# Reading an antibody interface on CutA

The chemical problem on this face of CutA, a divalent cation tolerance protein from a DPANN group archaeon, is mixed charge. Arginines and lysines lie close to aspartates, with aromatic rings among them, so a charged side chain that reaches a partner can easily land beside a charge of its own sign.

Target sequence: MILIYIPCKDRKEAKSIGKELVSRKLIACANMFPIESIYEWKGNITDDKEIVLLCKTRDGYYNDVARTVKKMHSYEVPAIIKIKADVNKKYGDWIYKETFR

Starting antibody Fv: VH: DVQLQESGPSLVKPSQTLSLTCSVTGDSFSNFHWSWIRKFPGNRLEYMGYVLSDGDADYNPSLKSRISITRDTSKNQYYLDLNSVTTEDTATYYCANRDGVYWGQGTLVTVSA VL: DIVLTQSPATLSVTPGNSVSLSCRASQSVDRNLHWYQQKSHESPRLLIKAVSIRDSGIPSRFSGSGSGTDFTLSINSVETEDFGMYFCQQDVSQPFTFGGGTKLEIK

Co-folded model of the target and the binder:
């Protein structure tokens, strides 16, 4: 299976994207959690708050998820990060059943 | 339940565009991703590509320069356009959902002068 | 491209006997390996998805196993309705590819 890590500007955006991906069966489920982000902006180290949408889906769906997210995401260049993961068999079976389209 | 039916010409001349329609009846046209698969003489299957519910498509790279898969949700139809065909495009063409649960009956398209 | 090699090309069996069909991938397809049956003059029928999950309405005599690059479709006690072509298919990356098929025929 894969996880897809997607920082969003706020909870409303993360929920909207997560619900759409589940509705289209592109992901089986998503977790959301707050993060603090540190990065350089206009020559200054910036501290910011974001909401991560962590999607769970089958291998092979990354491109479909990424294209959908790019259309909905408020950032011009959103981070959409694929993470390969091993999973217990029964949960992996559920992931495949929930994303079968 | 979901039913698929291919329609279009059975004969196309070389260099022309092959255009097929798949009509979908039953539930959930908007909930599926829709694909085209073809079977060549000699039982070789080729996955041509699919279109997502929002109209984006993903294609077999060998066909990418001449294939288009589009959809019309108001008509519950999706389409194949294959440009610049040759006799090597002669095959039985199937419409199916992306994950291959539902299939049309197939339509034989012959490319001949 | 990911090549799926099926063996044997033809398998002759007497009804009631059990058989195993092999599919080997040129690189790992994870568990994105599916099995289809196609009888003469019919459309393909999905049998097994994601290596081992039977599709709805598929008899329990069909089972799948394997991982990574080496996969098996098993048919326990073959019935006369089971004769036809069997294809494996991967959808981990484009182009999605099918194996060359195994013909299951009556001995």
């Amino acid at each position: 299976m894969i996880l897809i890590y997607i920082p969003c500007k706020d909870r409303k955006e993360a929920k909207s994207i997560g619900k759409e991906l589940v509705s289209r069966k592109l992901i089986a489920c998503a977790n959301m959690f707050p993060i603090e982000s540190i990065y350089e902006w206009k020559g200054n180290i910036t501290d910011d708050k974001e909401i991560v949408l962590l999607c769970k889906t089958r291998d092979g769906y990354y491109n479909d998820v990424a294209r959908t997210v790019k259309k909905m995401h408020s950032y011009e260049v959103p981070a959409i990060i694929k993470i390969k993961a091993d999973v217990n068999k029964k949960y992996g079976d559920w992931i495949y059943k929930e994303t079968f389209r | 339940d979901v039913q698929l039916q291919e329609s279009g010409p059975s004969l196309v001349k070389p260099s022309q565009t092959l255009s097929l329609t798949c009509s979908v009846t039953g539930d959930s046209f908007s909930n599926f991703h829709w694909s085209w698969i073809r079977k060549f003489p000699g039982n070789r299957l080729e996955y041509m590509g699919y279109v997502l519910s929002d109209g984006d498509a993903d294609y077999n790279p060998s066909l990418k320069s001449r294939i288009s898969i589009t959809r019309d949700t108001s008509k519950n139809q999706y389409y194949l356009d294959l440009n610049s065909v040759t006799t090597e495009d002669t095959a039985t063409y199937y419409c199916a959902n992306r994950d291959g649960v539902y299939w049309g009956q197939g339509t034989l398209v012959t490319v001949s002068a | 491209d990911i090549v799926l090699t099926q063996s044997p090309a033809t398998l002759s069996v007497t009804p009631g006997n059990s058989v195993s069909l092999s599919c080997r991938a040129s690189q790992s397809v994870d568990r994105n390996l599916h099995w289809y049956q196609q009888k003469s003059h019919e459309s393909p029928r999905l049998l097994i998805k994601a290596v081992s999950i039977r599709d709805s309405g598929i008899p329990s005599r069909f089972s799948g196993s394997g991982s990574g690059t080496d996969f098996t479709l098993s048919i326990n006690s073959v019935e006369t309705e089971d004769f036809g072509m069997y294809f494996c298919q991967q959808d981990v990356s484009q182009p999605f590819t099918f194996g060359g098929g195994t013909k299951l025929e009556i001995k």

Binder residues carry H: or L: for the heavy or light chain, and target residues have no prefix. Numbering runs sequentially along each chain, without an antibody numbering scheme. Every structure and binding outcome here is predicted, and none is measured. Each trial is compared with the baseline, the best design up to that point.

## The heavy-chain loops

Trial 1 combines H:N97D, H:R98F and H:D99Y in CDR-H3 with L:V92H in CDR-L3. Of the two designs, the baseline is by far the better predicted binder. In it, H:N97 rests against R101, H:R98 pairs with D64 and lies on Y61, and L:V92 touches D59. H:D99 forms a salt bridge with R58 and hydrogen bonds to Y61 and the R101 backbone. The variant cannot be placed reliably on the target. Losing both charge pairs is a plausible cause, but no single swap can be blamed.

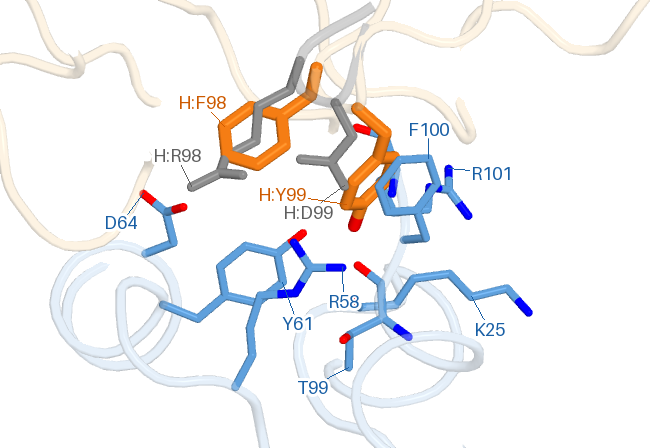
H:D99Y and H:R98F near R58, Y61, D64 and R101, with the variant laid onto the earlier design's pose, old side chains in gray, new ones in orange and target residues in blue. Here and below, any dashes link polar atoms that lie close in one sampled model; a bond that most other predictions lack is treated as absent in the text.

Trial 2 makes H:S30L, H:Y50T, H:L52K and H:D99N. For predicted binding, the set is very harmful. H:S30 has no steady contact to lose, but H:Y50 hydrogen bonds to D64, H:L52 sits against the same residue, and asparagine lacks the charge that H:D99 offers R58. The variant has no dependable pose, so these possible costs cannot be separated.

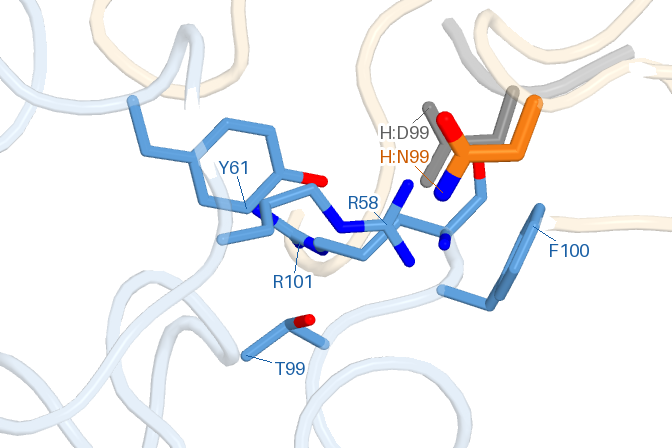
H:D99N with R58, Y61, F100 and R101.

Trial 3 introduces H:S53T in CDR-H2. With this swap, binding is predicted to improve, and the variant becomes the baseline. Serine and threonine both only graze R24. Elsewhere, H:H33 gains contact with R101, and L:D30 a hydrogen bond to the M1 backbone. The branched side chain may settle the loop, though its own contacts do not explain the gain.

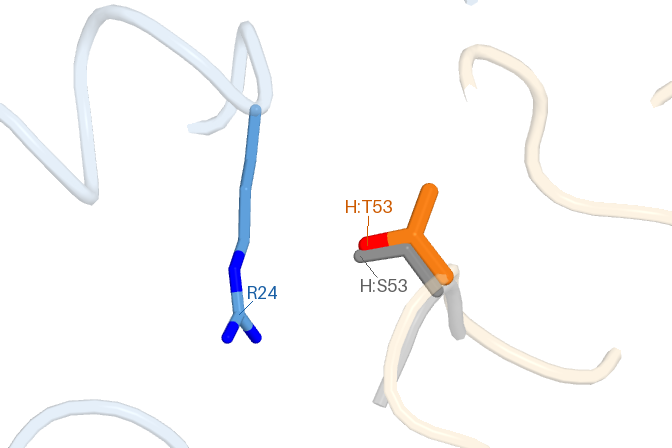
H:S53T beside R24.

Trial 4 tests H:D99Y alone. As a result, predicted affinity decreases. Tyrosine lies against R58, Y61, F100 and R101 and hydrogen bonds to Y61, but gives up the R58 salt bridge and the hydrogen bonds to the R101 backbone. Neighboring H:V101 also loses F100. The extra aromatic surface apparently does not repay the loss of a compact acid.

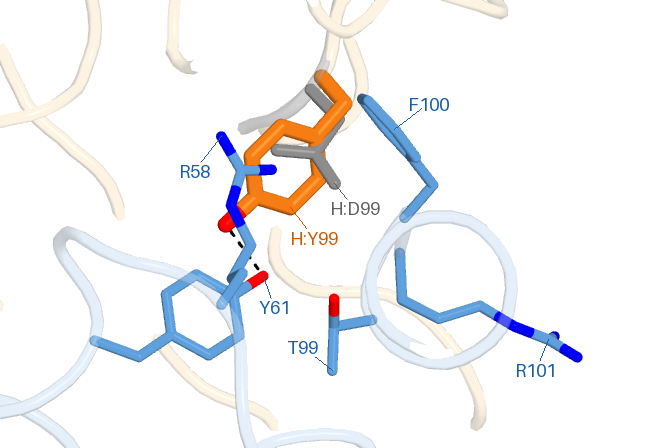
H:D99Y among R58, Y61, F100 and R101.

Trial 5 moves one position back, to H:R98W. The affinity prediction is a steep decline from the baseline. Arginine lies along Y61 despite the nearby positive charge of R58. Tryptophan would remove that repulsion, yet no convincing complex emerges. Its rigid, bulky ring may not fit a space that a flexible arginine can thread.

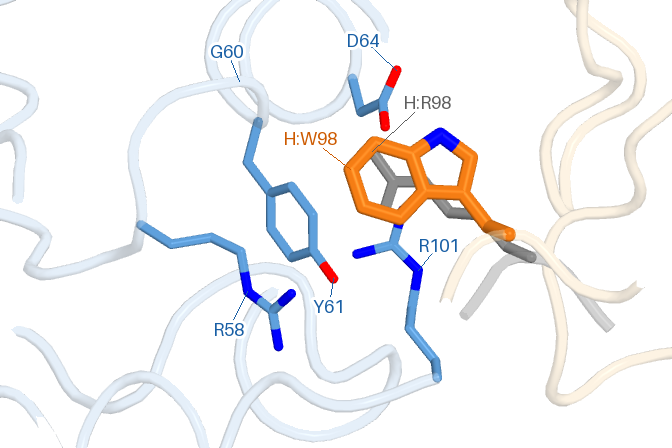
H:R98W with R58, G60, Y61 and D64.

## CDR-H3 and the surrounding loops

Trial 6 combines H:R98N with L:D30T, L:R31K and L:H34L in CDR-L1. Between this variant and the baseline, the prediction strongly favors the baseline. There, H:R98 contacts Y61, L:D30 touches D59 and bonds to the M1 backbone, L:R31 pairs with D93, and both L:R31 and L:H34 lean on Y96. The variant's position on the target is uncertain, and the damage could come from either chain.

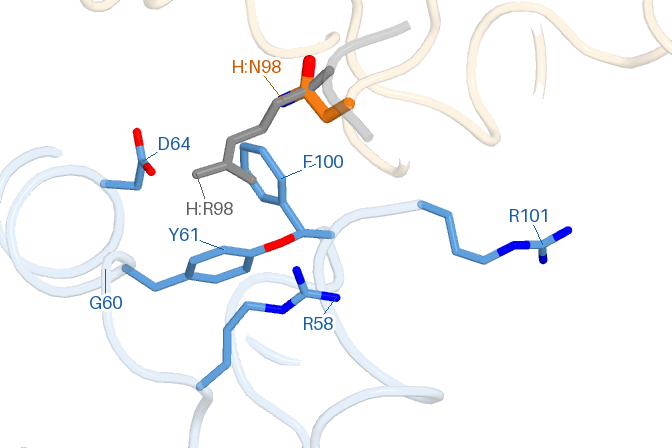
H:R98N with R58, Y61, D64 and F100.

Trial 7 makes H:H33N, H:T53D, H:R98S and L:A50Y. Together they are severely detrimental to modelled binding. The baseline has H:H33 against R101, H:T53 at the edge of R24, H:R98 on Y61 and the small L:A50 against Y96. Serine may be too short for Y61, and tyrosine may crowd Y96, but without a trustworthy pose both ideas remain guesses.

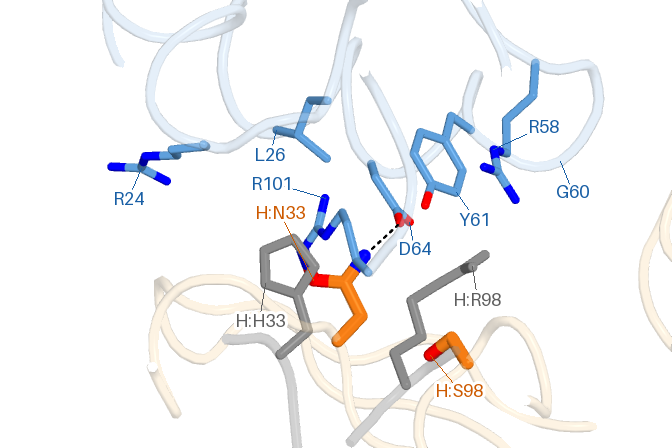
H:H33N and H:R98S with R24, L26, Y61, D64 and R101.

Trial 8 puts L:N32R into CDR-L1. With it, binding is expected to weaken sharply. Asparagine fits against D59 and Y96 and hydrogen bonds to the D59 backbone. Arginine might seem a natural partner for D59, but the variant finds no settled binding mode. A long cation here would also approach R58, so both size and charge may count against it.

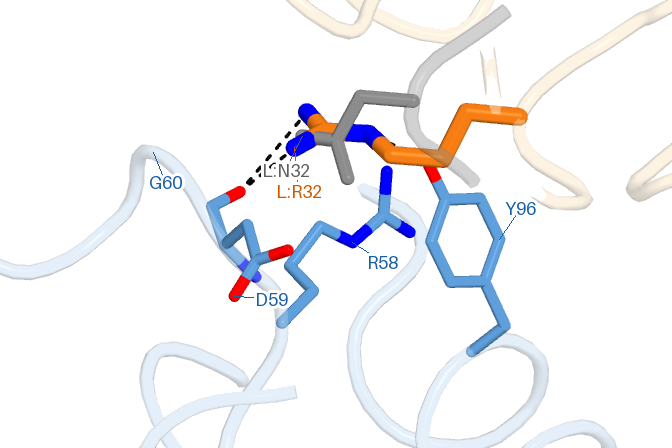
L:N32R with R58, D59, G60 and Y96.

## Around R58 and D59

Trial 9 lengthens the CDR-H3 acid with H:D99E. Computed affinity increases, and the swap is carried forward. Glutamate keeps contact with F100 and hydrogen bonds to Y61, while losing the R58 salt bridge and its hold on R101. Its neighbors adjust: H:N97 bonds to the R101 backbone, H:R98 bonds to Y61 and escapes the charge of R58, and H:H33 bonds to the R24 backbone. The gain may come from this rearrangement, and it suggests that this particular salt bridge is dispensable.

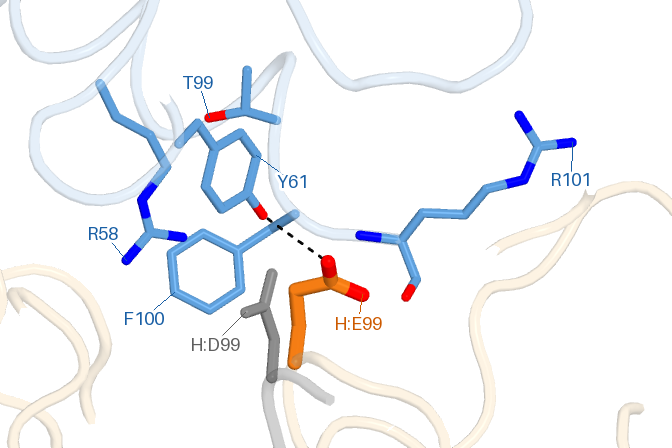
H:D99E with R58, Y61, F100 and R101.

Trial 10 makes the same extension in CDR-L1, L:D30E. The predicted affinity is an improvement over the baseline, so this swap also stays. Either acid pairs with K84 while touching the like-charged D59, and the only added contact is between L:N32 and Y96. The extra methylene may ease the compromise between attraction and repulsion, but the contacts alone do not account for the result.

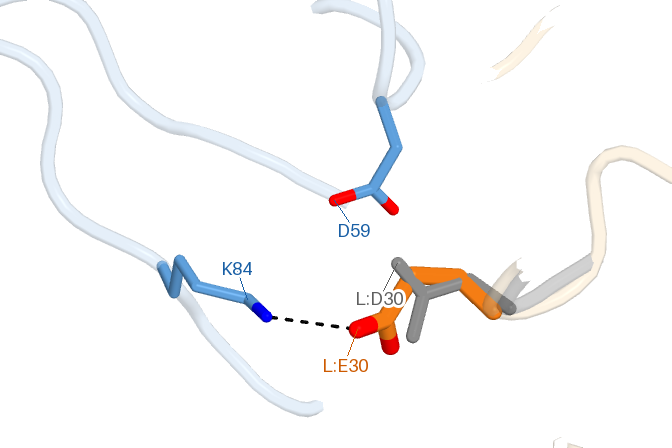
L:D30E with D59 and K84.

Trial 11 tries L:N32Y. Of the pair, the baseline is much the stronger binder in the prediction. Tyrosine keeps the bond to the D59 backbone and adds contacts with the D59 side chain, R58 and M1, but loses Y96. Across the interface, H:E99 gains a salt bridge to R58, while H:H33 loses R24 and L26 and H:D56 loses R67. The ring may shift the whole Fv, trading established contacts for less useful ones.

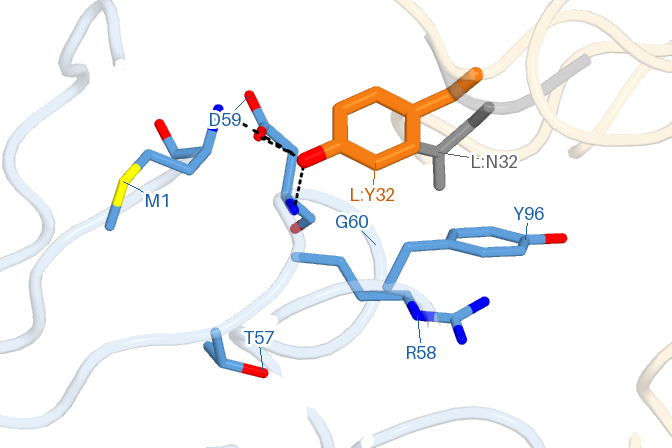
L:N32Y with M1, R58, D59 and Y96.

Trial 12 trims CDR-L3 with L:V92A. For computed binding, this is highly damaging. Valine only brushes D59 and G60, and alanine retains just the faint touch on G60. So small a change in contacts does not explain the drop. Valine may help to shape its loop.

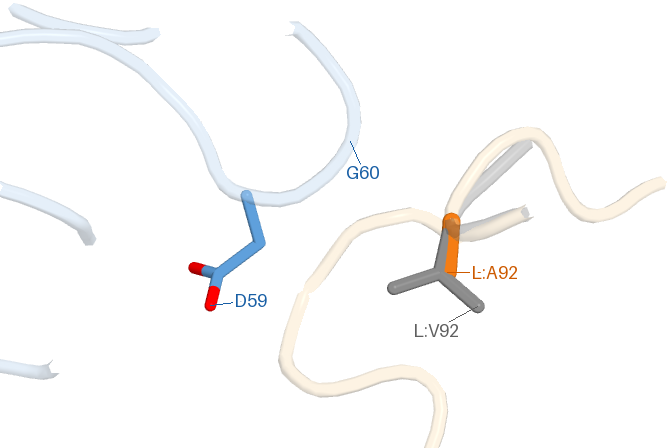
L:V92A beside D59 and G60.

## The D64 patch and the R58 region

Trial 13 introduces H:Y50M at the base of CDR-H2. The swap is predicted to weaken binding greatly. Tyrosine lies against D64 and hydrogen bonds to it, whereas methionine has no hydroxyl to offer and scarcely reaches it. H:L52 slips from D64 toward R67, and H:H33 loses R24 and L26. The tyrosine appears to keep this side of the heavy chain in register.

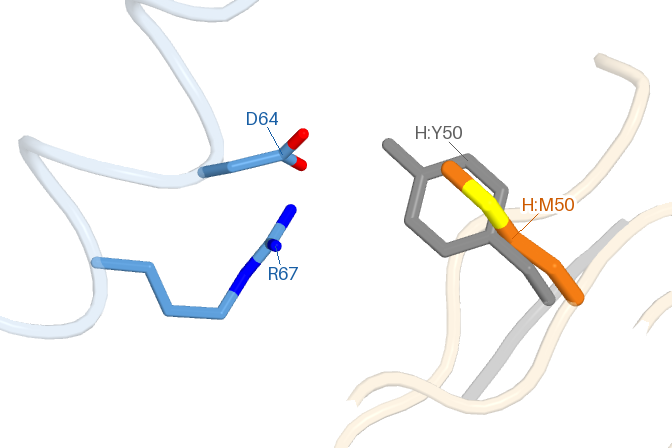
H:Y50M with D64 and R67.

Trial 14 combines the reversion H:E99D with L:N32E, L:V51I and L:S52D. With these swaps, predicted affinity rises, and the whole set enters the baseline. H:D99 regains R58 and the R101 backbone. L:E32 exchanges the asparagine's hydrogen bonds to D59 and Y96 for a salt bridge with R58 and a bond to the G60 backbone, while still touching Y96. In CDR-L2, L:D52 turns a marginal contact with K89 into a salt bridge, although it sits near D93. Position L:51 has no steady contact before or after. Better pairing with the target's basic residues is a reasonable reading, but no swap can take the credit alone.

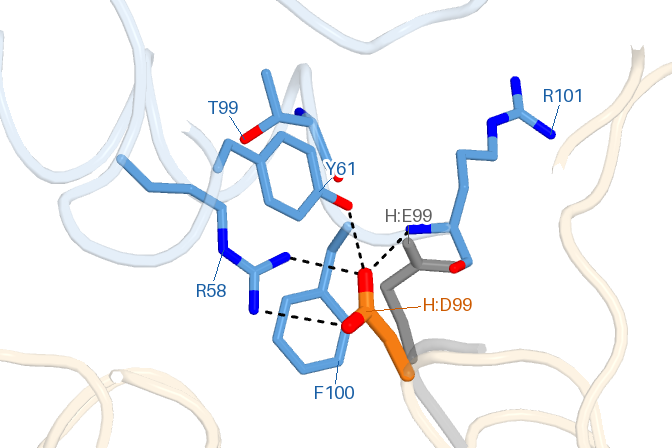
H:E99D with R58, Y61, F100 and R101.

Trial 15 tests H:Y50V. The affinity forecast is a large fall from the baseline. Valine loses the tyrosine's hydrogen bond to D64 and makes no lasting target contact. H:L52 again leaves D64 for R67, H:H33 loses the R24 backbone, and R67 switches partners from H:D56 to H:D58. The resemblance to the methionine variant suggests that this position needs both reach and a hydrogen-bond donor.

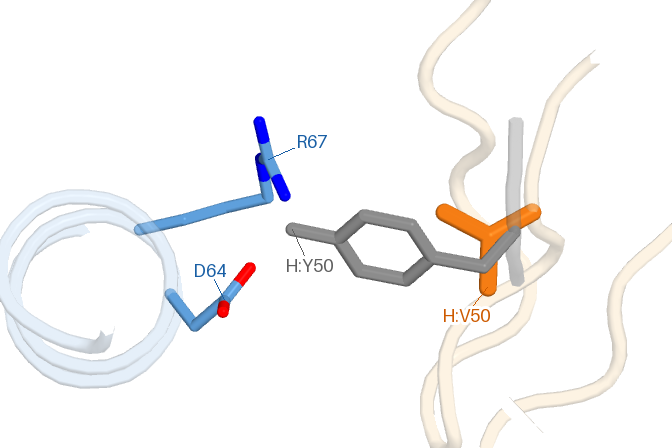
H:Y50V with D64 and R67.

Trial 16 joins H:H33F and H:R98K to the reversions L:E32N and L:D52S. The better modelled binder, by a wide margin, is the baseline. Phenylalanine touches L26 and R101 but cannot make the histidine's bond to the R24 backbone. Lysine stays near the positive charge of R58 while losing the arginine's contacts with Y61 and D64. L:N32 returns to bonding with D59 and Y96, and the light chain's salt bridges from positions 32 and 52 to R58 and K89 disappear. Any of these losses could contribute.

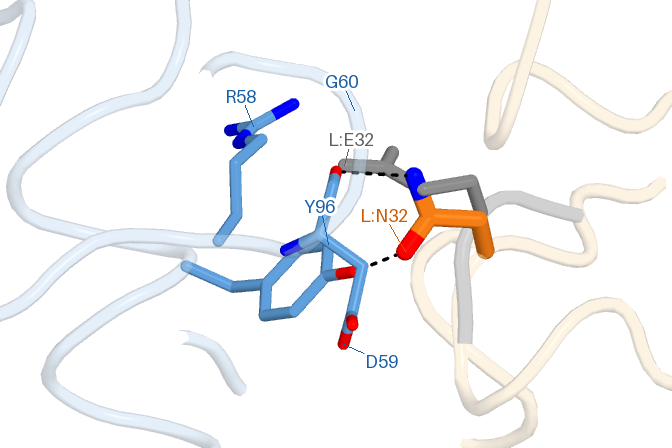
L:E32N with R58, D59, G60 and Y96.

Trial 17 revisits H:D99Y, now with L:E32 present. The swap is unfavorable for predicted binding. Tyrosine keeps F100, R101 and one link to the R101 backbone, but loses the R58 salt bridge, the Y61 hydrogen bond and the main-chain pairing with R101. H:F32 and H:N97 also let go of R101. As in trial 4, the ring seems to disturb a region that accommodates either acid.

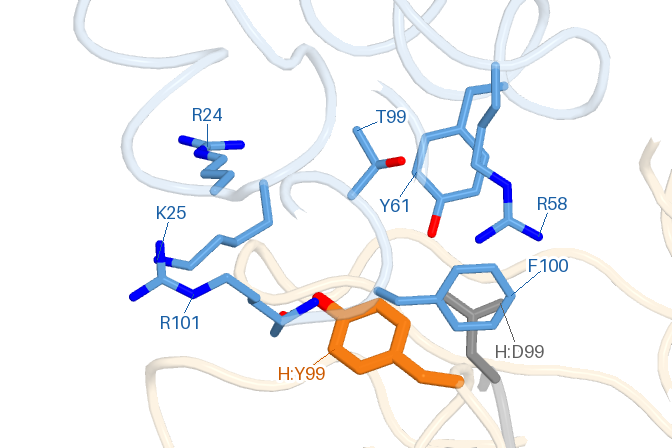
H:D99Y with R58, Y61, F100 and R101.

## What the target wants

The best design is the trial 14 variant, which differs from the start by H:S53T, L:D30E, L:N32E, L:V51I and L:S52D. It is predicted to bind far better than the start, with a confidently modelled interface.

Its sequence: VH: DVQLQESGPSLVKPSQTLSLTCSVTGDSFSNFHWSWIRKFPGNRLEYMGYVLTDGDADYNPSLKSRISITRDTSKNQYYLDLNSVTTEDTATYYCANRDGVYWGQGTLVTVSA VL: DIVLTQSPATLSVTPGNSVSLSCRASQSVERELHWYQQKSHESPRLLIKAIDIRDSGIPSRFSGSGSGTDFTLSINSVETEDFGMYFCQQDVSQPFTFGGGTKLEIK

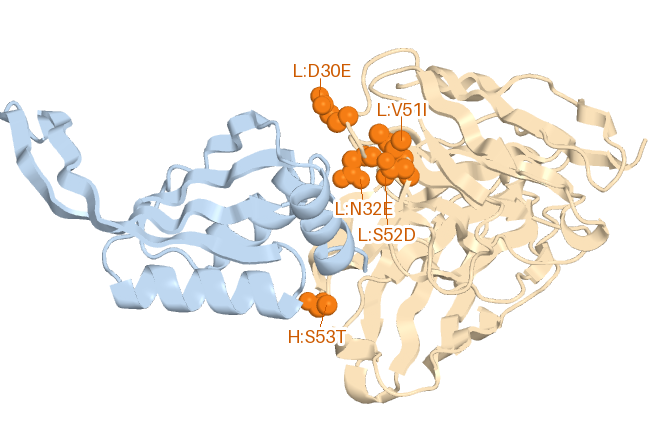
The whole final complex, with the target in pale blue, the binder in pale orange and side chains that differ from the start as orange spheres.

The predictions favor a core built on H:Y50, H:R98 and an acid at H:99. Tyrosine supplies the reach and hydroxyl for D64, and arginine spans Y61 and D64. Every variant lacking either fares much worse, although only tryptophan is tested alone at H:98. At H:99, beside R58, Y61 and F100, both aspartate and glutamate serve in improved designs.

Around that core, the predictions favor acids facing the target's basic residues: L:E30 for K84 and, as part of a combined change, L:E32 for R58 and L:D52 for K89. H:D54 and H:D56 engage R24, R67 and K71, L:R31 engages D93, and L:D91 adds to the pairing with R58, though none of these is tested on its own. Threonine at H:53 and valine at L:92 are preferred to their smaller counterparts despite minimal contact.

The changes that the predictions disfavor are tryptophan at H:98, tyrosine at H:99, arginine or tyrosine at L:32, and methionine or valine at H:50. On this surface, a larger side chain that adds local contacts can still lower predicted affinity, apparently by displacing the polar pairings around it.